# Fitting a helical minibinder to a SnoaL-like protein

The surface covered by this binder is a patch of aromatic and aliphatic side chains, contributed by helix and strand and bordered by loops, with positively charged residues along one side. It belongs to a SnoaL-like domain-containing protein from Bacteroidota, and the binder is a 66-residue miniprotein with four helices. All structures and outcomes here are computed predictions, untested by experiment.

Target sequence: MKRLAVIFLLMSIVSACQQATKSVKNDDTVVTNLLNQWHRDVAEFNHNAYFNAMADDAVFIGTDASEVWSKQEFMTFCHPLFERQKTWNFKPIERHIHFDENGSLAWFDETLDTWMGICRGSGVVVKKGNRWLIKQYVLSMTIPNDVSNKVVKIKKTQDSIFVSRFN

Starting binder sequence: SVAELVERWFRMAVSMVFSKEEYKKDPEFFKDIFDDSKKLLAGMGYDEDEIEELLEELAEEYLNED

The predicted pose of the binder on its target:
């Protein structure tokens, strides 16, 4: 009796663990395709598809220190760009996706080939029903360590101006 | 403030969307995008003439940078 109950419990734990692992692997593919398609949609001027991939409360964070945009602000910024077909085409190079214990939230990082050189995109996706949505995307220019001191000198004035707004 | 919003808008456009070389090749196209954006911001209640003045100042400063 006690040995059978322990075996059944262990087999149930193993089965639930395998099911969670398979679900995360399938969701890894779904999130990968979401992010890849999201970048294609802006490059191809697919306005509705691009923004429908973002959660209603999503935040976009641009490369400038002052650029924190709500989804609505970001849509307003982008609207004339899509209409006049002057957008951007960022191409993913490498990506890593990490899922929370429940598989309902993930965070990611990626490198992008852009006209600004190599950028990093990072952020959060959330599962809503059967769909994954981008909840946050942070775009940053990357700085190779070998040139970081030169970049610090180049941007010193603008950094000082930014900091002065908080004195 | 409207000046802070317009500056954030302008700097995002010229950092993410436009190179300086592209702007110089077709400044009317860039102005058309700014005019569309100005109308959207005016629809949100911001003063259209103030937005225009701020965008002109930012564009002049941007074009004169080395």

In the starting model, the binder's first helix lays W9, M12, A13, M16 and V17 against a hydrophobic area that includes target F60, W69, F74, F77 and W88. Its third helix covers target P80 and L81, while the binder's E22, D32 and D36 form salt bridges with target K86 or R84. Each design below is made from the running best and compared with it, beginning with this starting sequence.

## The aromatic patch and its surroundings

The first design makes the substitution W9->Y in the binder's first helix, where the tryptophan rests on target F77. It is predicted to bind far worse, and the model finds no reliable placement for it. Tyrosine is still aromatic, but its smaller ring may leave too much space unfilled in these surroundings.

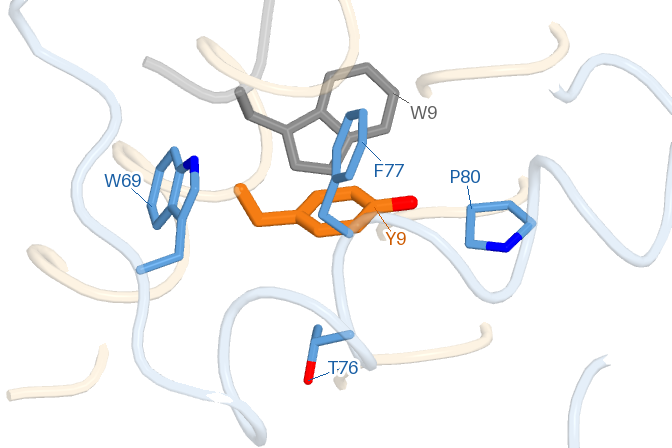
W9->Y beside target W69, T76, F77 and P80, with the old side chain in gray, the new one in orange and target residues in blue. Only one of the repeated predictions is pictured each time, with dashes for its possible hydrogen bonds; some don't hold up in repeat predictions, and the text doesn't count them.

Next comes V14->L/F29->A. Binder V14, in the first helix, only grazes target W115, whereas F29, in the third, lies against target R84 and K86. Predicted affinity decreases sharply, leaving the binding mode uncertain. Alanine cannot cover the long stems of arginine and lysine as a ring does, and leucine could crowd its neighbors, but the two effects cannot be separated.

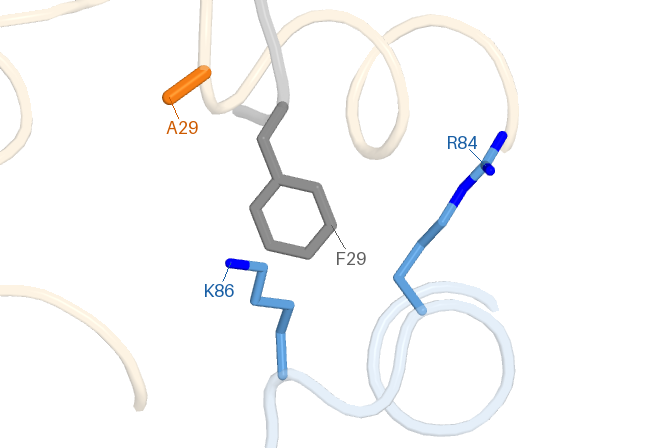
The F29->A substitution with target R84 and K86.

M12->F alters a first-helix methionine that nestles among target F60, E67, W69, F74 and F77 and makes a backbone hydrogen bond to E67. The design is predicted to bind more weakly. Its new contacts cannot be read with confidence, but a flexible methionine can plausibly bend between the target's rings where a rigid phenyl group cannot.

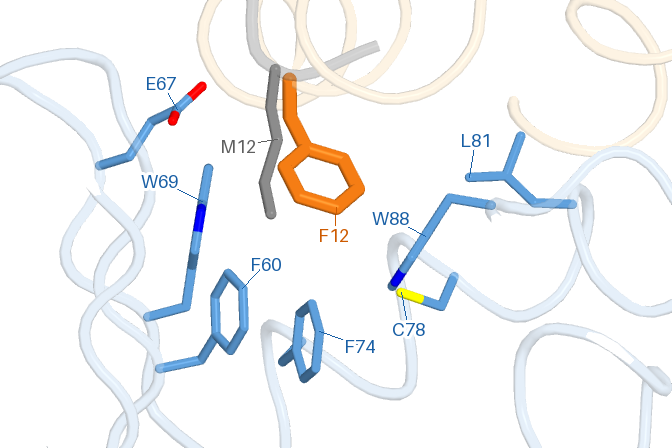
M12->F among target F60, E67, W69, F74 and W88.

Farther along that helix, V17->I adds a carbon to a valine that touches target F77, L81, K86 and W88 and has a backbone hydrogen bond to K86. This is expected to reduce affinity greatly, and no dependable complex emerges. So strong a response to a small addition suggests that valine already fills the available space.

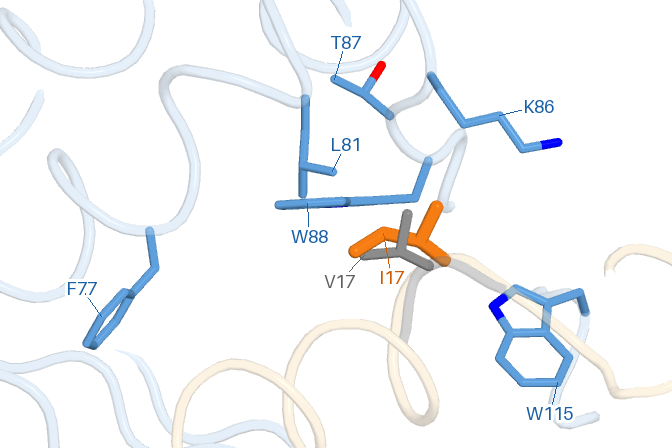
V17->I with target F77, L81, K86, T87, W88 and W115.

W9->D puts a short acidic side chain in place of the binder tryptophan lying on target F77. The modelled interface deteriorates severely, to the point that the binder's position is unclear. Aspartate probably gives up the ring packing while bringing a charge to a nonpolar surface, where shedding water is costly.

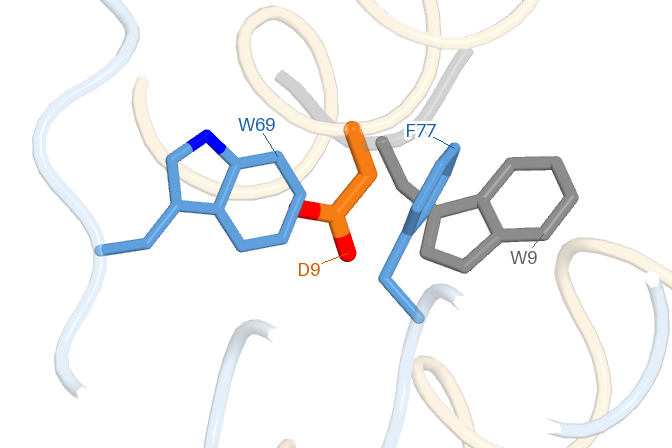
W9->D next to target W69 and F77.

## The lysine loop and the strand edge

In the binder's second helix, E22->Q neutralizes the glutamate that forms a salt bridge with target K86. The binder is predicted to bind much more weakly and cannot be placed reliably. Glutamine keeps nearly the same size and can still form hydrogen bonds, which points to the negative charge as the important feature.

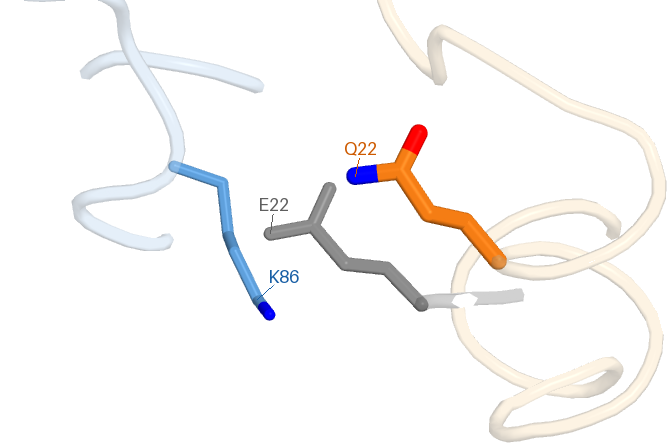
E22->Q opposite target K86.

R8->K exchanges one positive residue for another in the first helix, where the arginine hydrogen bonds to the backbone of target V68 and leans on target W69. Predicted affinity increases, and this design becomes the running best. Lysine keeps both interactions, while elsewhere binder F30 takes over from binder F18 in touching target K86. The slimmer side chain may let the binder settle differently, although the local contacts do not explain the gain.

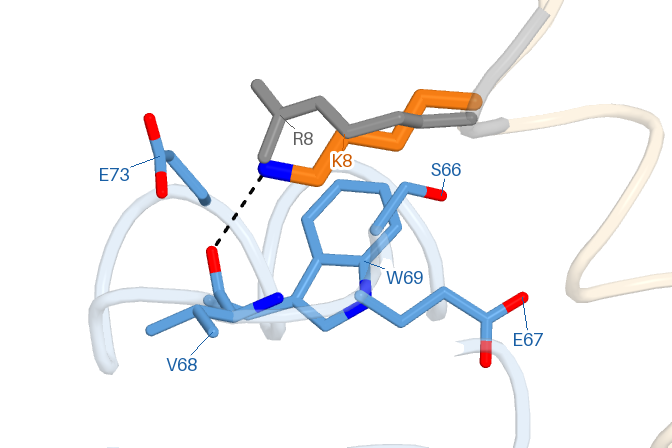
R8->K alongside target S66, E67, V68, W69 and E73.

With K8 carried forward, V17->Y introduces a large ring where the binder's valine meets target F77, L81, K86, T87 and W88. The result is predicted to bind far worse, with no well-defined bound arrangement. Together with the isoleucine design, this suggests a recess with little room for anything larger than valine.

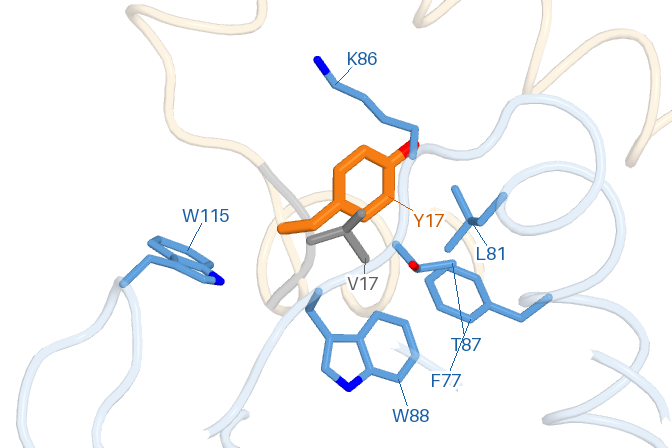
V17->Y amid target F77, L81, K86, T87, W88 and W115.

I33->W enlarges a third-helix residue that sits against target L81, R84 and K86. A large decrease in predicted affinity follows. The model offers no trustworthy contacts for the tryptophan, but its broad, rigid ring is probably too bulky for the space that isoleucine occupies.

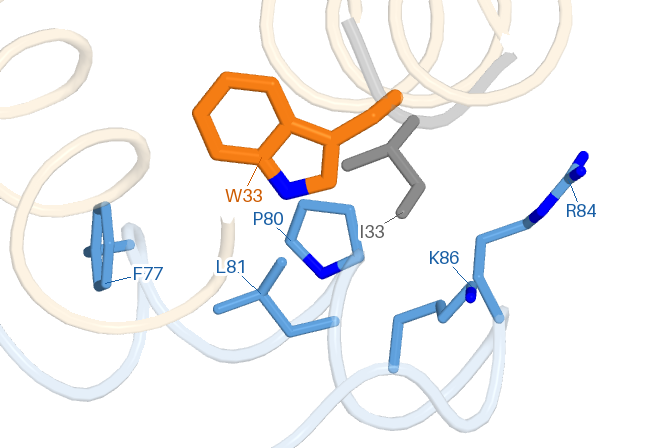
I33->W with target F77, P80, L81, R84 and K86.

K8->H replaces the binder's new lysine, which reaches the backbone of target V68 and lies along target W69. The substitution is expected to reduce affinity markedly, and the docking becomes uncertain. Arginine and lysine are both long, flexible and positive, so histidine, shorter and mostly neutral, may lack the necessary reach or charge.

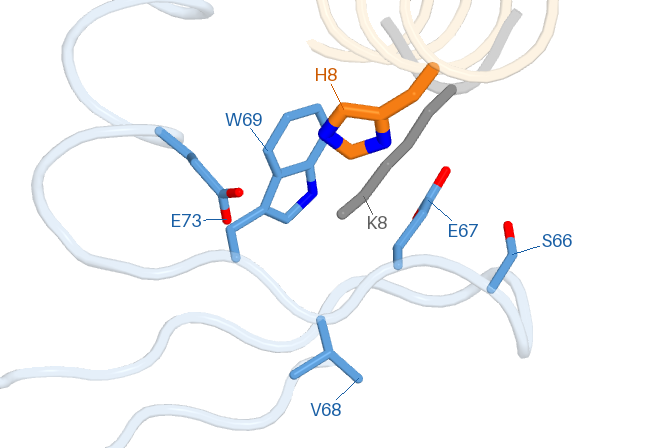
K8->H, overlaid on the earlier design's pose, near target V68 and W69.

## The target's helical face and the binder's nearby helices

W9->Y/S37->F combines the tyrosine seen earlier with a substitution in the third helix. Binder W9 rests on target F77, and binder S37 only brushes target P80. The modelled interface improves, and both substitutions enter the running best. Y9 now contacts target W69 and F77, while F37 covers target F77 and P80. The gain comes despite the loss of the binder's D32 salt bridge and I33 contact with target R84, and of its L40 contact with target H79.

Tyrosine alone is strongly unfavorable in the starting sequence, so context matters. One reading is that F37 fills space vacated by the tryptophan. However, F37 is never tested alone, and K8 is now present too, so neither substitution can claim the credit.

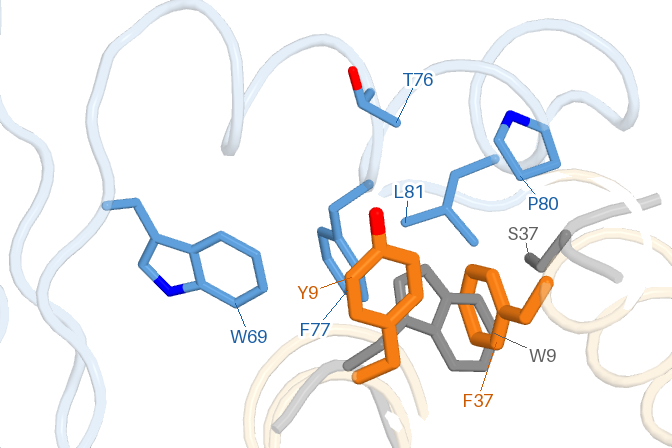
W9->Y/S37->F against target W69, T76, F77, P80 and L81.

K25->E reverses a charge in the binder's second helix, at a residue with no persistent target contact. Predicted affinity drops steeply, and the complex is no longer modelled with confidence. Direct contacts do not account for this. Another negative charge might disturb the local structure of an already acidic binder.

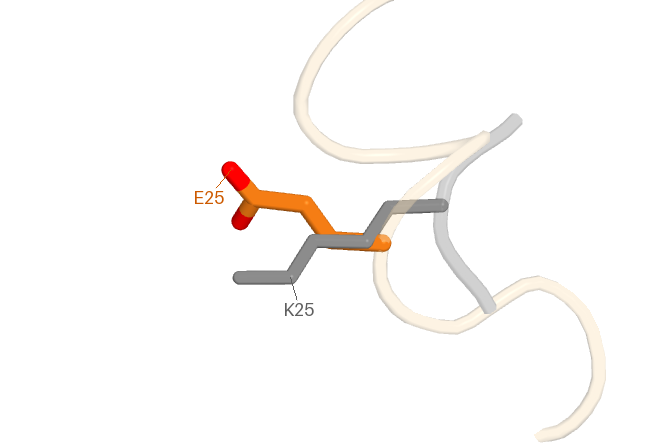
K25->E superimposed on the earlier design's pose, with no target residue near enough to draw.

Y9->F removes the hydroxyl from the binder tyrosine that touches target W69 and F77. This design is predicted to bind worse. The ring keeps target F77 but trades W69 for P80. Binder M12 loses its packing against target F60 and E67, and binder A13 loses target F77, although binder I33 regains target R84. The hydroxyl may help orient the ring toward W69 and so keep the first helix seated.

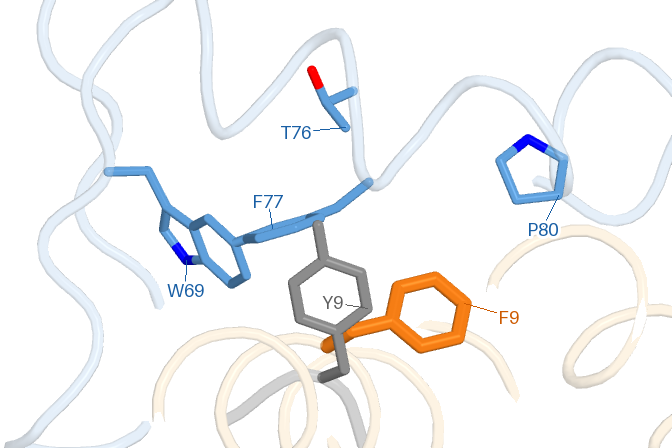
Y9->F beside target W69, T76, F77 and P80.

## The rim of the interface

S15->N lengthens a small first-helix residue in light contact with target T63, E67, W115 and M116. The modelled interface deteriorates substantially. Asparagine skims only W115 and M116, and binder V17 loses its backbone hydrogen bond to target K86. The larger amide might nudge the end of the helix, but these are modest changes for so large an effect.

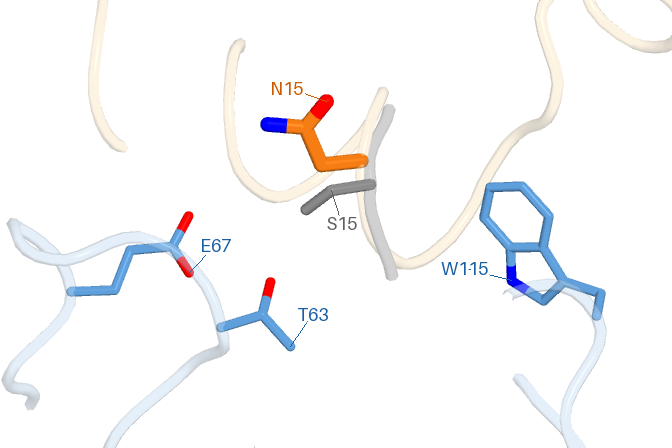
S15->N near target T63, E67 and W115.

S15->N/E52->D repeats that rim substitution and also shortens a fourth-helix glutamate that has no lasting contact with the target. The pair is predicted to bind much more weakly, without a clear binding mode. Since S15->N alone is already very unfavorable in this background, the design says little about E52->D.

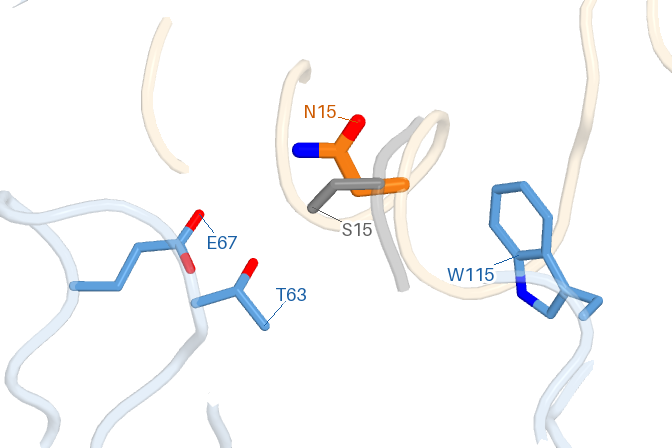
The S15->N substitution of the paired design, laid onto the earlier pose, with target T63, E67 and W115.

L40->I moves the branch point of a third-helix side chain that touches target T76 and P80. The change is expected to enhance affinity and is kept in the running best. Isoleucine retains only the P80 contact. Its shape may suit this edge better, perhaps beside binder F37 one turn away, but no added contact explains the improvement.

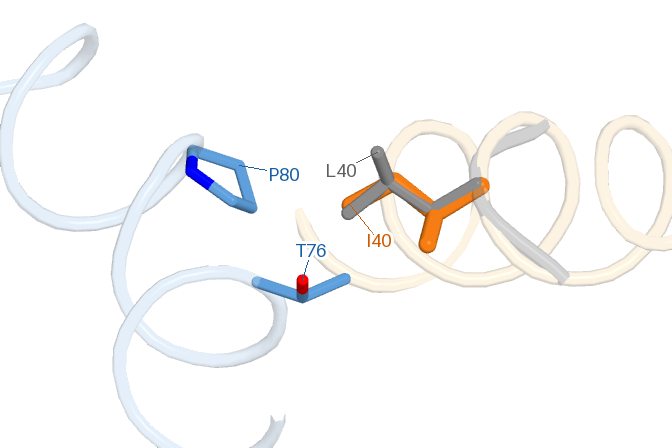
L40->I next to target T76 and P80.

S15->N is now made in the binder carrying I40, where the serine again lies at the fringe of target T63, E67, W115 and M116. Predicted affinity is essentially unchanged, and the running best keeps serine. Asparagine lightly touches T63, W115 and M116. Binder V17 trades target F77 for T87, while binder F18 and I33 pick up target K86 and R84, respectively. These adjustments may offset the cost of the amide, so its earlier penalty appears to depend on context or on variability in the prediction.

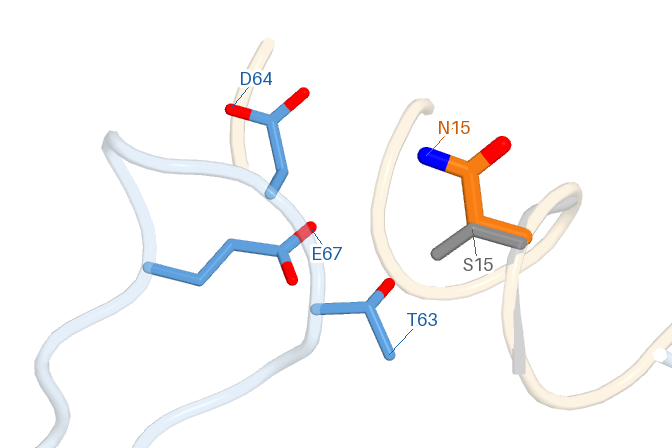
S15->N with target T63, D64 and E67.

## The binder's third and fourth helices

Y62->W enlarges an aromatic residue in the binder's fourth helix that makes no consistent contact with the target. The design is predicted to bind more tightly and becomes the running best. Tryptophan does not engage the target either, so any benefit is presumably indirect, perhaps through packing within the binder.

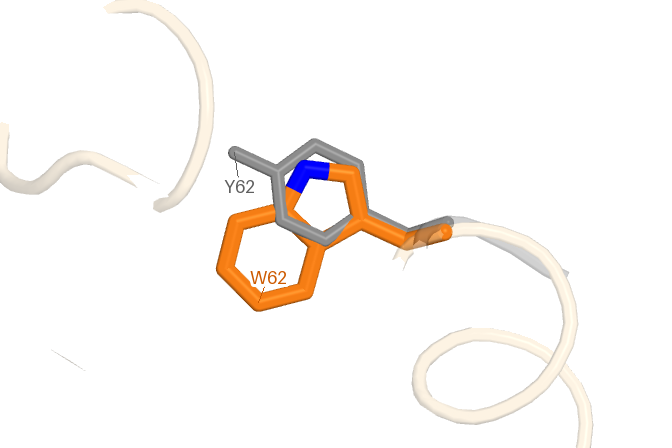
Y62->W, with no target residue close enough to be shown.

F30->Y adds a hydroxyl to a third-helix ring that lies against target K86. Predicted affinity increases, and the substitution is retained. Tyrosine keeps that contact, while the backbone hydrogen bond from binder V17 to target K86 disappears. A ring with a polar tip may suit this charged border, though no new interaction confirms it.

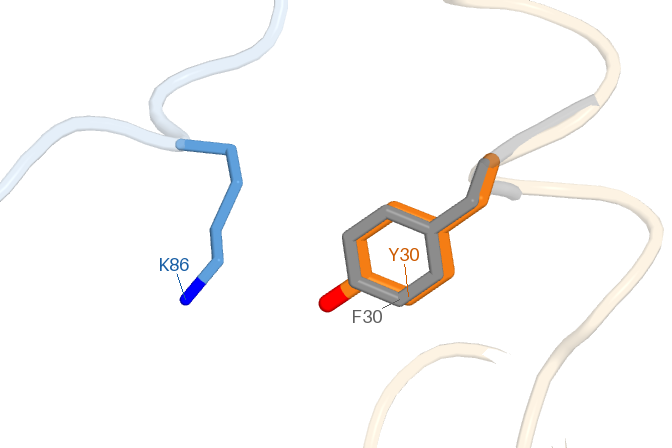
F30->Y against target K86.

## The interface as a whole

The best design overall carries R8->K/W9->Y/F30->Y/S37->F/L40->I/Y62->W. It is predicted to bind far better than the starting binder, and its interface is modelled with confidence.

Final binder sequence: SVAELVEKYFRMAVSMVFSKEEYKKDPEFYKDIFDDFKKILAGMGYDEDEIEELLEELAEEWLNED

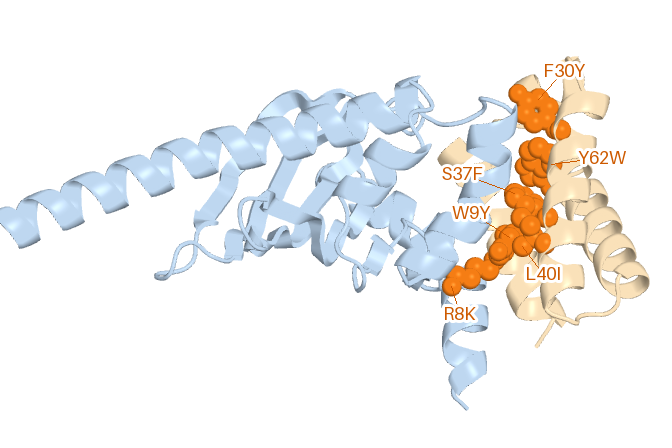
The whole final complex, with the target in pale blue, the binder in pale orange and side chains that differ from the start as orange spheres.

The predictions favor a closely fitted hydrophobic center. On the binder's first helix, that means flexible methionine at position 12 among the target's rings and compact valine at 17 against target L81 and W88. Binder A13 and M16 also sit in this center, though neither is varied. Around target W69, F77 and P80, the favored combination is binder Y9 with F37, flanked by isoleucine at 40.

At the borders, the models favor lysine at binder position 8 to reach the backbone of target V68, and a negative charge at 22 to pair with target K86. Binder F29, Y30 and I33 pack around that same target lysine, while binder D32 and D36 form salt bridges with target R84. Away from the contact surface, lysine at 25 and tryptophan at 62 are preferred to the alternatives tried.

The predictions argue against extra bulk at binder positions 12, 17 and 33, histidine at 8, aspartate or phenylalanine at 9, and loss of the charge at 22. Asparagine at 15 is neutral at best. In these models, the target rewards side chains that fit snugly together over its aromatic patch, with acidic partners for its basic edge.